User: The target is a DUF3846 domain-containing protein from a Hydrogenedentes bacterium.

Target sequence: MATFATESDVRLKFQLNDAVLVTSDVIELSIGDAHQELLRFLDEAYAVGEPPYALVLGETLLAGTHLFRSLAAKEAFEQKHVRVGGQQLQEGARFASLNAVAALTEDEAWRVLAPYLAAFPPRSVAAVTASTPVLGTEE

Starting minibinder: SEEELAERITDVIARIFNIAIEIQAAERELEEEDEDEGEEVEEEIEELDAAFNEALEELRRLPS

Here is the predicted structure of the unmutated complex.
């Protein structure tokens, strides 16, 4: 399925030039997840034709959010189990900061996307489902 | 301007992301290497960690 962002967009934005370290498969999966998430809220008027640059940028940032959380959680957790002492504490603080940055990245992505949305995604999924479901369009 | 601020924010975020990935790559290399080469890789990680914290401070100074 065609996405707004491409692997090149993600690699250029985040300077991910090492295809062995960050594979195309992982990036494509993150883009696909971001695209499906974006489509839930996107105004249908913008789903056709050439996407505005802001749609490409916003989807790139969403893909980066998913990619970052996936890579950081998997690999840092495994390396942390091998090391002891002060090294573990430093890595724990770094990963907490990375989680905060990932949340800010996601938040910025939705700010960039906001003019093109029919519904606004919540910071928390629980907030969206608390009262009335929002389907993105009048369905 | 808001567009200029958004671009600065995303550029700093991208740099933090890139540094974190470079740290993970170096930590993986440290795990793979024999006990002899670990000190050089550890020095690289320390430098990258300093750059990471510097970028975090830059991000915190930007309006949000």
């Amino acid at each position: 399925m065609a996405t707004f962002a491409t692997e090149s967009d993600v690699r250029l934005k985040f300077q991910l030039n090492d295809a062995v370290l960050v594979t195309s498969d992982v990036i494509e999966l993150s883009i696909g997840d971001a695209h499906q998430e974006l489509l839930r809220f996107l105004d249908e008027a913008y789903a056709v034709g050439e996407p505005p640059y802001a749609l490409v940028l916003g989807e790139t940032l969403l893909a980066g959010t998913h990619l970052f959380r996936s890579l950081a959680a998997k690999e840092a957790f495994e390396q942390k189990h091998v090391r002891v002492g002060g090294q573990q504490l430093q890595e724990g603080a770094r990963f907490a900061s990375l989680n905060a940055v990932a949340a800010l990245t996601e938040d910025e992505a939705w700010r960039v996307l906001a003019p093109y949305l029919a519904a606004f995604p919540p910071r928390s999924v629980a907030a969206v489902t608390a009262s009335t479901p929002v389907l993105g369009t009048e369905e | 301007s808001e567009e200029e601020l958004a671009e600065r924010i995303t550029d700093v975020i991208a740099r933090i992301f890139n540094i974190a990935i470079e740290i993970q790559a170096a930590e993986r290399e440290l795990e793979e290497e024999d006990e002899d080469e670990g000190e050089e890789v550890e020095e690289e990680i320390e430098e990258l960690d300093a750059a990471f914290n510097e970028a975090l401070e830059e991000l915190r100074r930007l309006p949000s």

Model: All structures and changes in binding here are predicted, not measured.

User: In the binder's first helix, Phe17 rests against target Phe14 and Phe68, and Arg28 grazes the target. Second-helix Glu44 has no stable contact. How does Phe17 to Leu, Arg28 to Lys and Glu44 to Arg compare with the start?

Model: It is predicted to bind far more tightly and becomes the current lead. Leu17 nestles among target Phe14, Leu16, Leu67 and Phe68, while Lys28 and Arg44 make no lasting contact. Leucine may fit this hydrophobic pocket better, though the substitutions aren't separated.

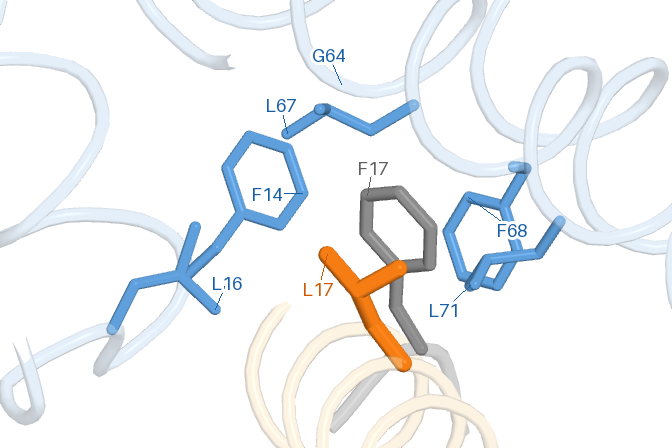
Phe17 to Leu near target Phe14, Leu16, Leu67 and Phe68, with the old side chain gray, the new orange and target residues blue. These views use one predicted model apiece and draw its polar contacts as dashes; the discussion ignores those that don't recur across predictions.

User: First-helix Ile23 lies against target Arg94. Briefly, Ile23 to Leu and binding?

Model: A predicted improvement, so it is carried forward. Leu23 keeps that contact, and binder Asp11 gains a hydrogen bond to target Gln15. Leucine's greater preference for helices may help.

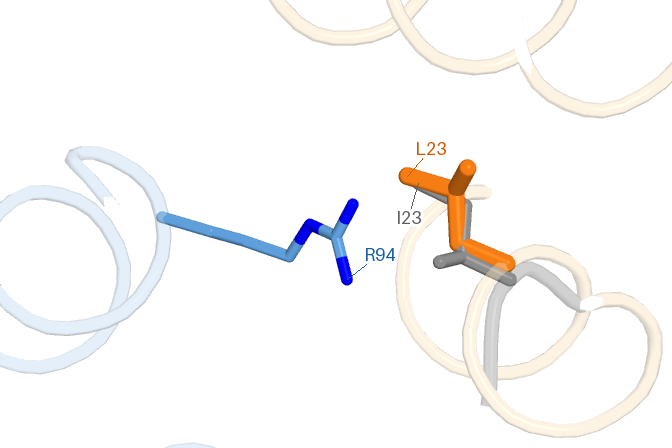
Ile23 to Leu beside target Arg94.

User: Along that helix, Ile16 touches target Val101, Ala20 brushes target Leu71 and Leu98, and Ile21 meets target Leu21, Val22 and Leu71. Should I order Ile16 to Tyr, Ala20 to Ile and Ile21 to Val?

Model: Predicted binding is far worse, and no reliable complex emerges. Larger side chains at 16 and 20 may crowd the interface.

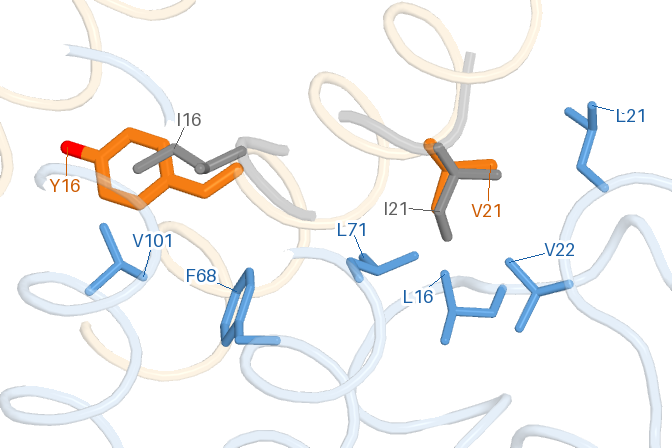
Ile21 to Val and Ile16 to Tyr near target Leu21, Val22, Leu71 and Val101.

User: First-helix Glu27 forms a salt bridge with target Arg94, and second-helix Leu56 touches target Ser97. How does Glu27 to Asp with Leu56 to Ile compare with the current lead?

Model: Modelled binding is weaker. Asp27 keeps the bridge, Ile56 meets target Val101 instead, and binder Asp11 loses its hydrogen bond. Both replacements favor helices less, which could contribute.

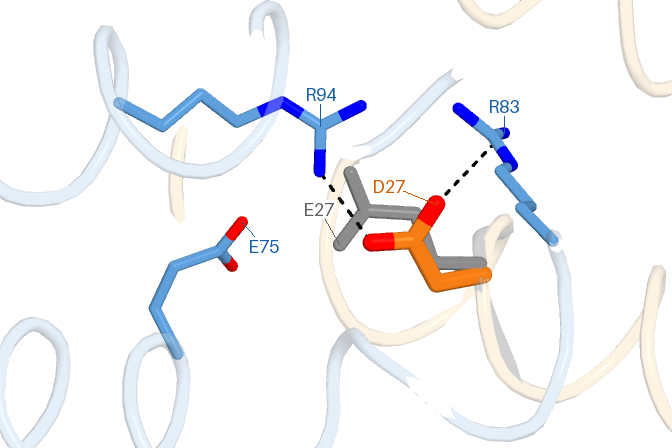
Glu27 to Asp near target Glu75, Arg83 and Arg94, with the old binder overlaid on the new pose.

User: Pro63, in the binder's tail, has no persistent contact. What does Pro63 to Leu do?

Model: It greatly impairs predicted binding. Leu63 reaches target Leu104, but first-helix contacts rearrange, with Asp11 losing target Gln15 and Ile13 losing target Val101. The added contact may pull the binder from a better position.

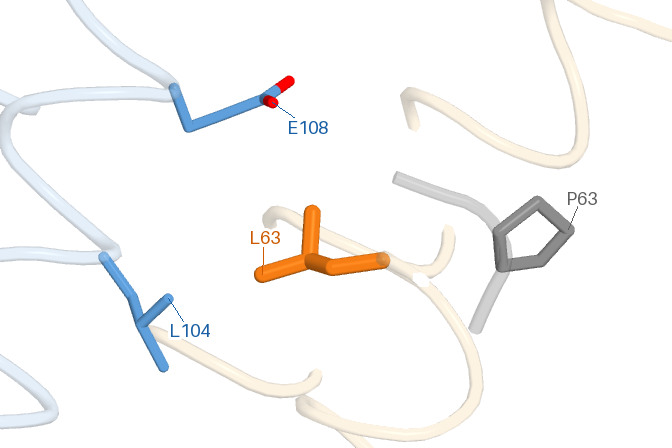
Pro63 to Leu near target Leu104 and Glu108, with the old binder overlaid on the new pose.

User: First-helix Ile13 contacts target Phe14, Phe68 and Val101, the last shared with binder Ile16. Is Ile13 to His with Ile16 to Phe better or worse?

Model: Far worse in the prediction, with no dependable binding arrangement. Polar histidine probably suits this greasy patch poorly, and phenylalanine may be too bulky.

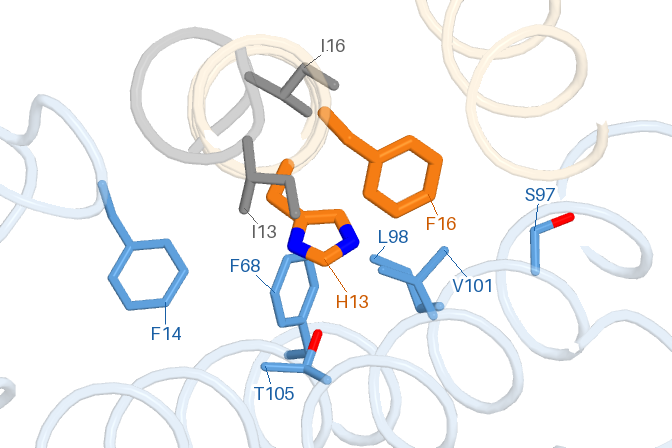
Ile13 to His and Ile16 to Phe near target Phe14, Phe68 and Val101.

User: Binder Asp11 hydrogen-bonds to target Gln15, Ala20 skims target Leu71 and Leu98, and second-helix Val41 has no regular contact. How does Asp11 to Gly, Ala20 to Gly and Val41 to Ile compare?

Model: It is expected to bind more weakly. The hydrogen bond disappears, both glycines scarcely reach the target, and Ile41 adds no contact. Flexible glycines may also loosen the first helix.

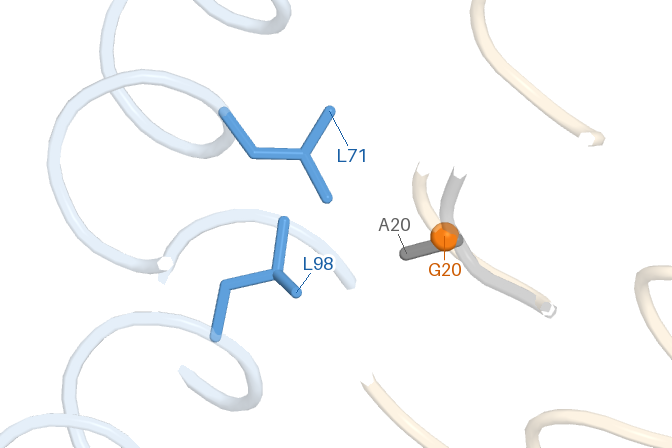
Ala20 to Gly near target Leu71 and Leu98.

User: First-helix Thr10 leans on target Lys13, while second-helix Arg60 has no stable partner. What is the effect of Thr10 to Asp with Arg60 to Gln?

Model: Predicted binding improves, making this the current lead. Asp10 forms a salt bridge with target Lys13, while Gln60 stays unengaged. The charge pairing is the likely reason, though it isn't tested alone.

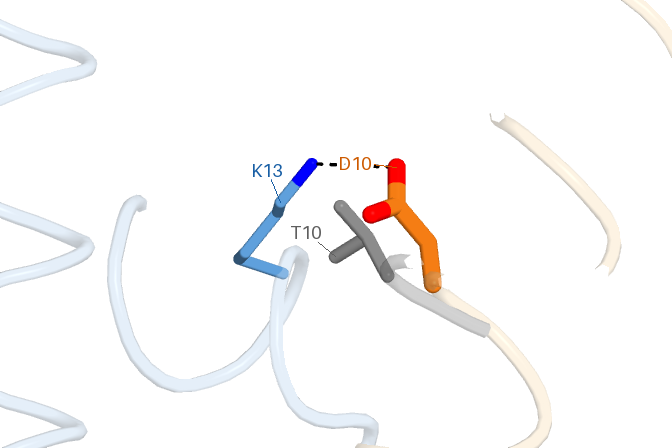
Thr10 to Asp beside target Lys13.

User: Binder Leu17 sits among target Phe14, Leu16, Leu67 and Phe68. Is Leu17 to Ile worth ordering?

Model: Computed binding drops. Ile17 keeps target Phe68 but trades the other three for Leu71 and Val101. Branching closer to the backbone apparently steers it away from the space leucine fills.

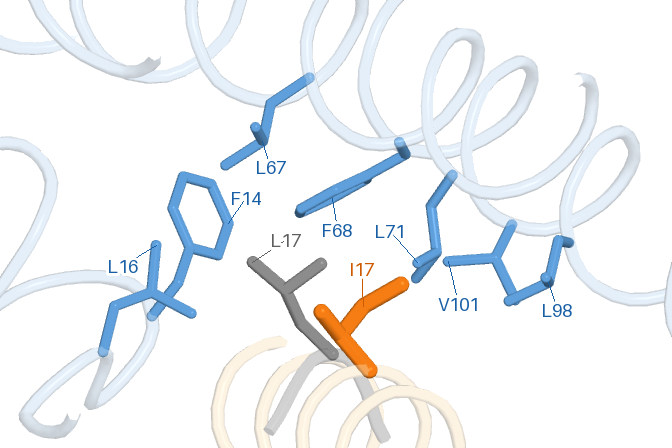
Leu17 to Ile amid target Phe14, Leu16, Leu67, Phe68, Leu71 and Val101.

User: Binder Leu17 occupies that pocket, Ile16 touches target Val101, and Leu23 touches target Arg94. Describe the variant with Ile16 to Leu, Leu17 to Ala and Leu23 to Gln.

Model: It is predicted to bind far more weakly, without a trustworthy docked structure. Alanine would leave the pocket largely empty, a plausible cause among the three.

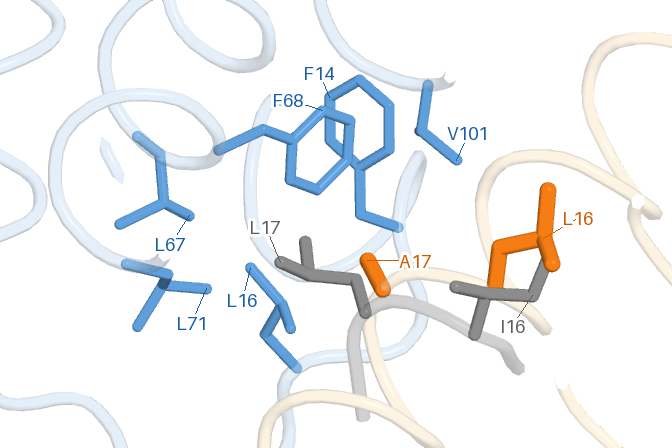
Leu17 to Ala and Ile16 to Leu near target Phe14, Leu67, Phe68 and Val101.

User: On the second helix, Asp49 pairs with target Arg94 and Leu56 contacts target Ser97. Briefly, Asp49 to Ile with Leu56 to His?

Model: It impairs modelled binding. Ile49 hardly reaches the arginine, while His56 hydrogen-bonds to the serine. That bond probably cannot repay the lost salt bridge.

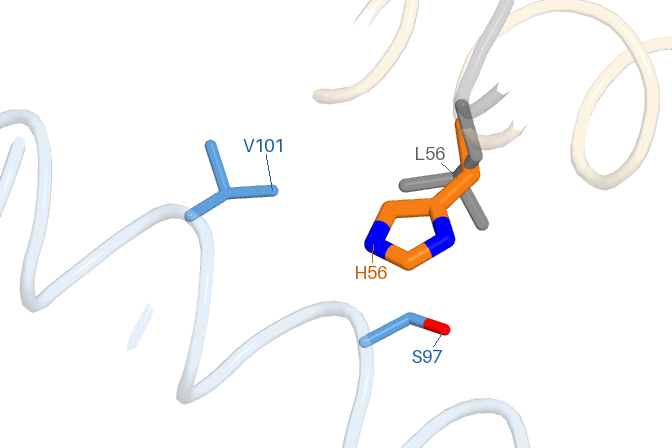
Leu56 to His near target Ser97 and Val101.

User: First-helix Leu23 and Gln24 rest on target Arg94 and Lys74, respectively. Would Leu23 to Val with Gln24 to Met bind better or worse?

Model: Worse, by prediction. Met24 adds target Leu71, but Val23 only grazes Arg94. Valine may be too short to cover the arginine's hydrocarbon stem.

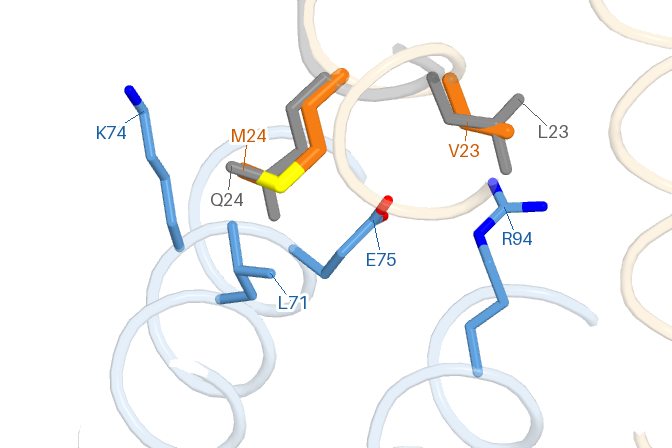
Gln24 to Met and Leu23 to Val near target Leu71, Lys74 and Arg94.

User: Binder Leu17 fills its pocket, Leu23 meets target Arg94, and first-helix Ala25 brushes target Leu21. How does Leu17 to Phe, Leu23 to Phe and Ala25 to Met compare?

Model: Expected binding is far weaker. Phe17 keeps the pocket contacts and adds target Leu71, Phe23 retains Arg94, and Met25 makes only glancing contact. The contacts don't explain the drop, though the rings may fit awkwardly.

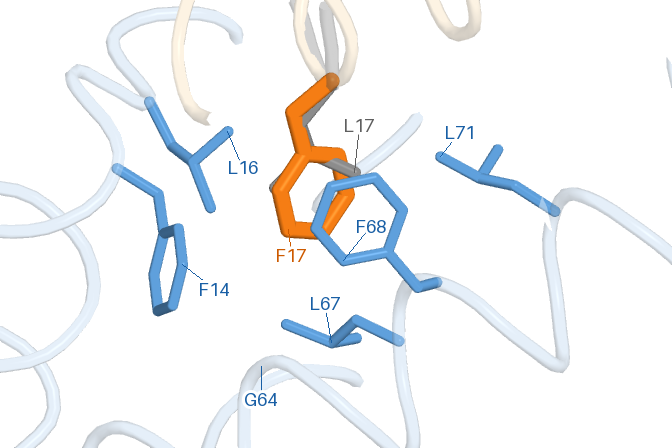
Leu17 to Phe among target Phe14, Leu16, Leu67, Phe68 and Leu71.

User: Binder Asp10 and Glu27 pair with target Lys13 and Arg94, respectively, and Gln24 touches target Lys74. What do Asp10 to Ser, Gln24 to Asp and Glu27 to Asp do?

Model: They sharply impair predicted binding. Asp24 gains a salt bridge to target Lys74 and Asp27 keeps its own, but Ser10 cannot form one. The binder also shifts and loses its contacts with target Gln15, which may add to the cost.

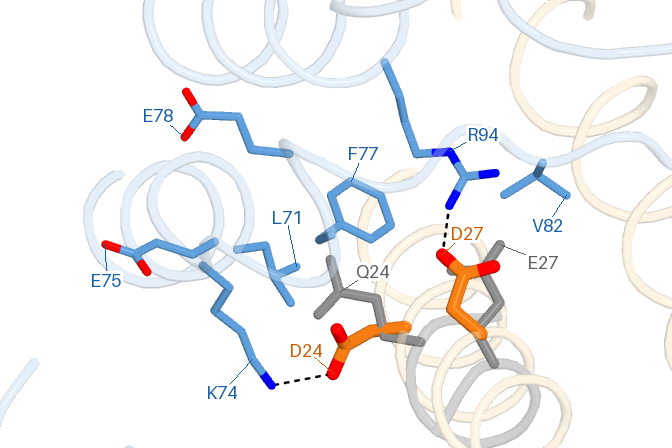
Glu27 to Asp and Gln24 to Asp near target Lys74, Glu75, Glu78 and Arg94.

User: Second-helix Leu59 lies on target Leu104, while binder Leu17 sits in its pocket and Ala25 skims target Leu21. Should I order Leu17 to Phe, Ala25 to Leu and Leu59 to Gly?

Model: Computed binding drops steeply. Leu25 reaches target Val20 and Leu21, and Phe17 again adds Leu71, but Gly59 loses its contact. The missing hydrophobic support and the bulkier ring could both contribute.

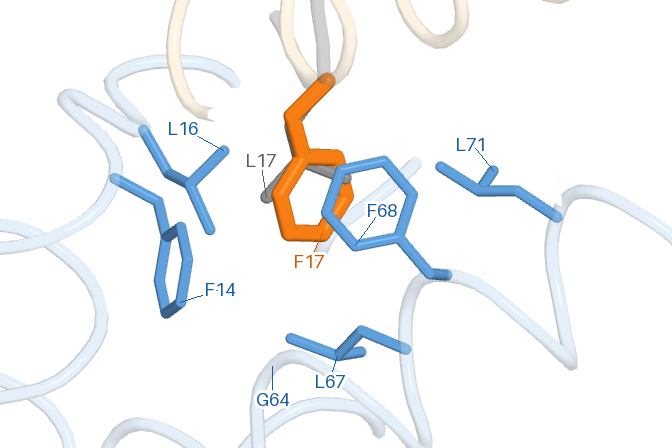
Leu17 to Phe near target Phe14, Leu16, Leu67, Phe68 and Leu71.

User: Binder Asp10 pairs with target Lys13, and Ile21 contacts target Leu21, Val22 and Leu71. Describe Asp10 to Ser with Ile21 to Val.

Model: It is modelled to bind far more weakly. Ser10 offers the lysine only a hydrogen bond, Val21 swaps target Leu21 for Leu16, and binder Asp11 loses target Gln15. Lost charge pairing and looser packing are both plausible causes.

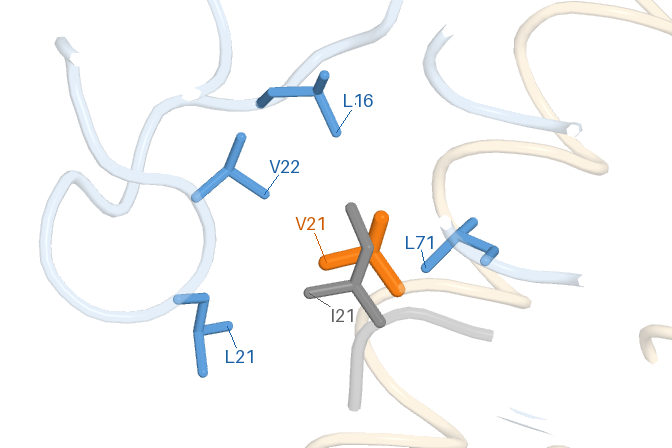
Ile21 to Val near target Leu16, Leu21, Val22 and Leu71.

User: First-helix Ala14 sits against target Phe14 and Gln15, Asn18 hydrogen-bonds to their backbone, and Gln24 touches target Lys74. Briefly, Ala14 to Ile, Asn18 to Gln and Gln24 to Trp?

Model: Predicted binding suffers greatly. Ile14 keeps its neighbors and Trp24 adds target Leu21 and Leu71, but Gln18 bonds only to Gln15. Glutamine may be too long to reproduce asparagine's backbone bonds.

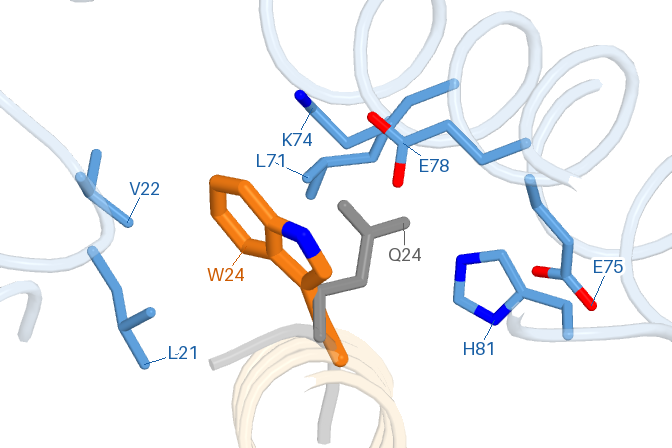
Gln24 to Trp near target Leu21, Leu71 and Lys74.

User: Which design is best overall, and what does this target want?

Model: The best carries Thr10 to Asp, Phe17 to Leu, Ile23 to Leu, Arg28 to Lys, Glu44 to Arg and Arg60 to Gln. It is predicted to bind far better than the start, with a confidently modelled interface.

Final sequence: SEEELAERIDDVIARILNIAIELQAAEKELEEEDEDEGEEVEERIEELDAAFNEALEELQRLPS

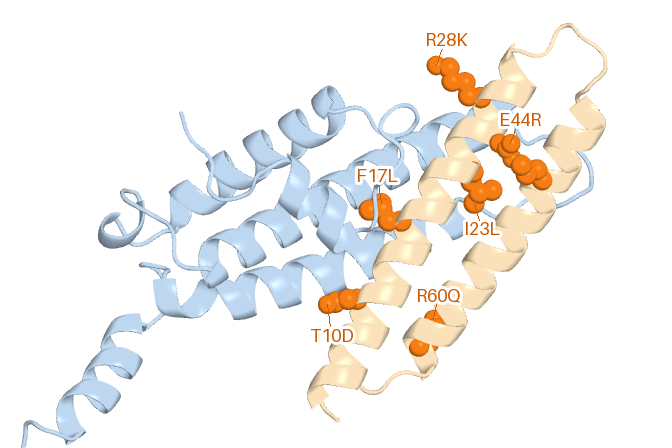
The final complex, with the target pale blue, the binder pale orange and side chains that differ from the start as orange spheres.

The predictions favor medium-sized aliphatic side chains on the first helix: Leu17 in the pocket of target Phe14, Leu16, Leu67 and Phe68, flanked by binder Ile13, Ile16 and Ile21, with Leu23 against target Arg94. On the second helix, Phe52, Leu56 and Leu59 cover the target's surface from Arg94 to Leu104.

Around this core, they favor Asp10 for target Lys13, Glu27 and Asp49 for target Arg94, and hydrogen bonds from Asp11 to target Gln15 and from Asn18 to the target's backbone.

They disfavor isoleucine at binder position 17 and leucine at 63. Less certainly, since these substitutions come in groups, they argue against aromatic rings at 16 and 17, glycines in the helices, and enlarging Ala14 or Ala20.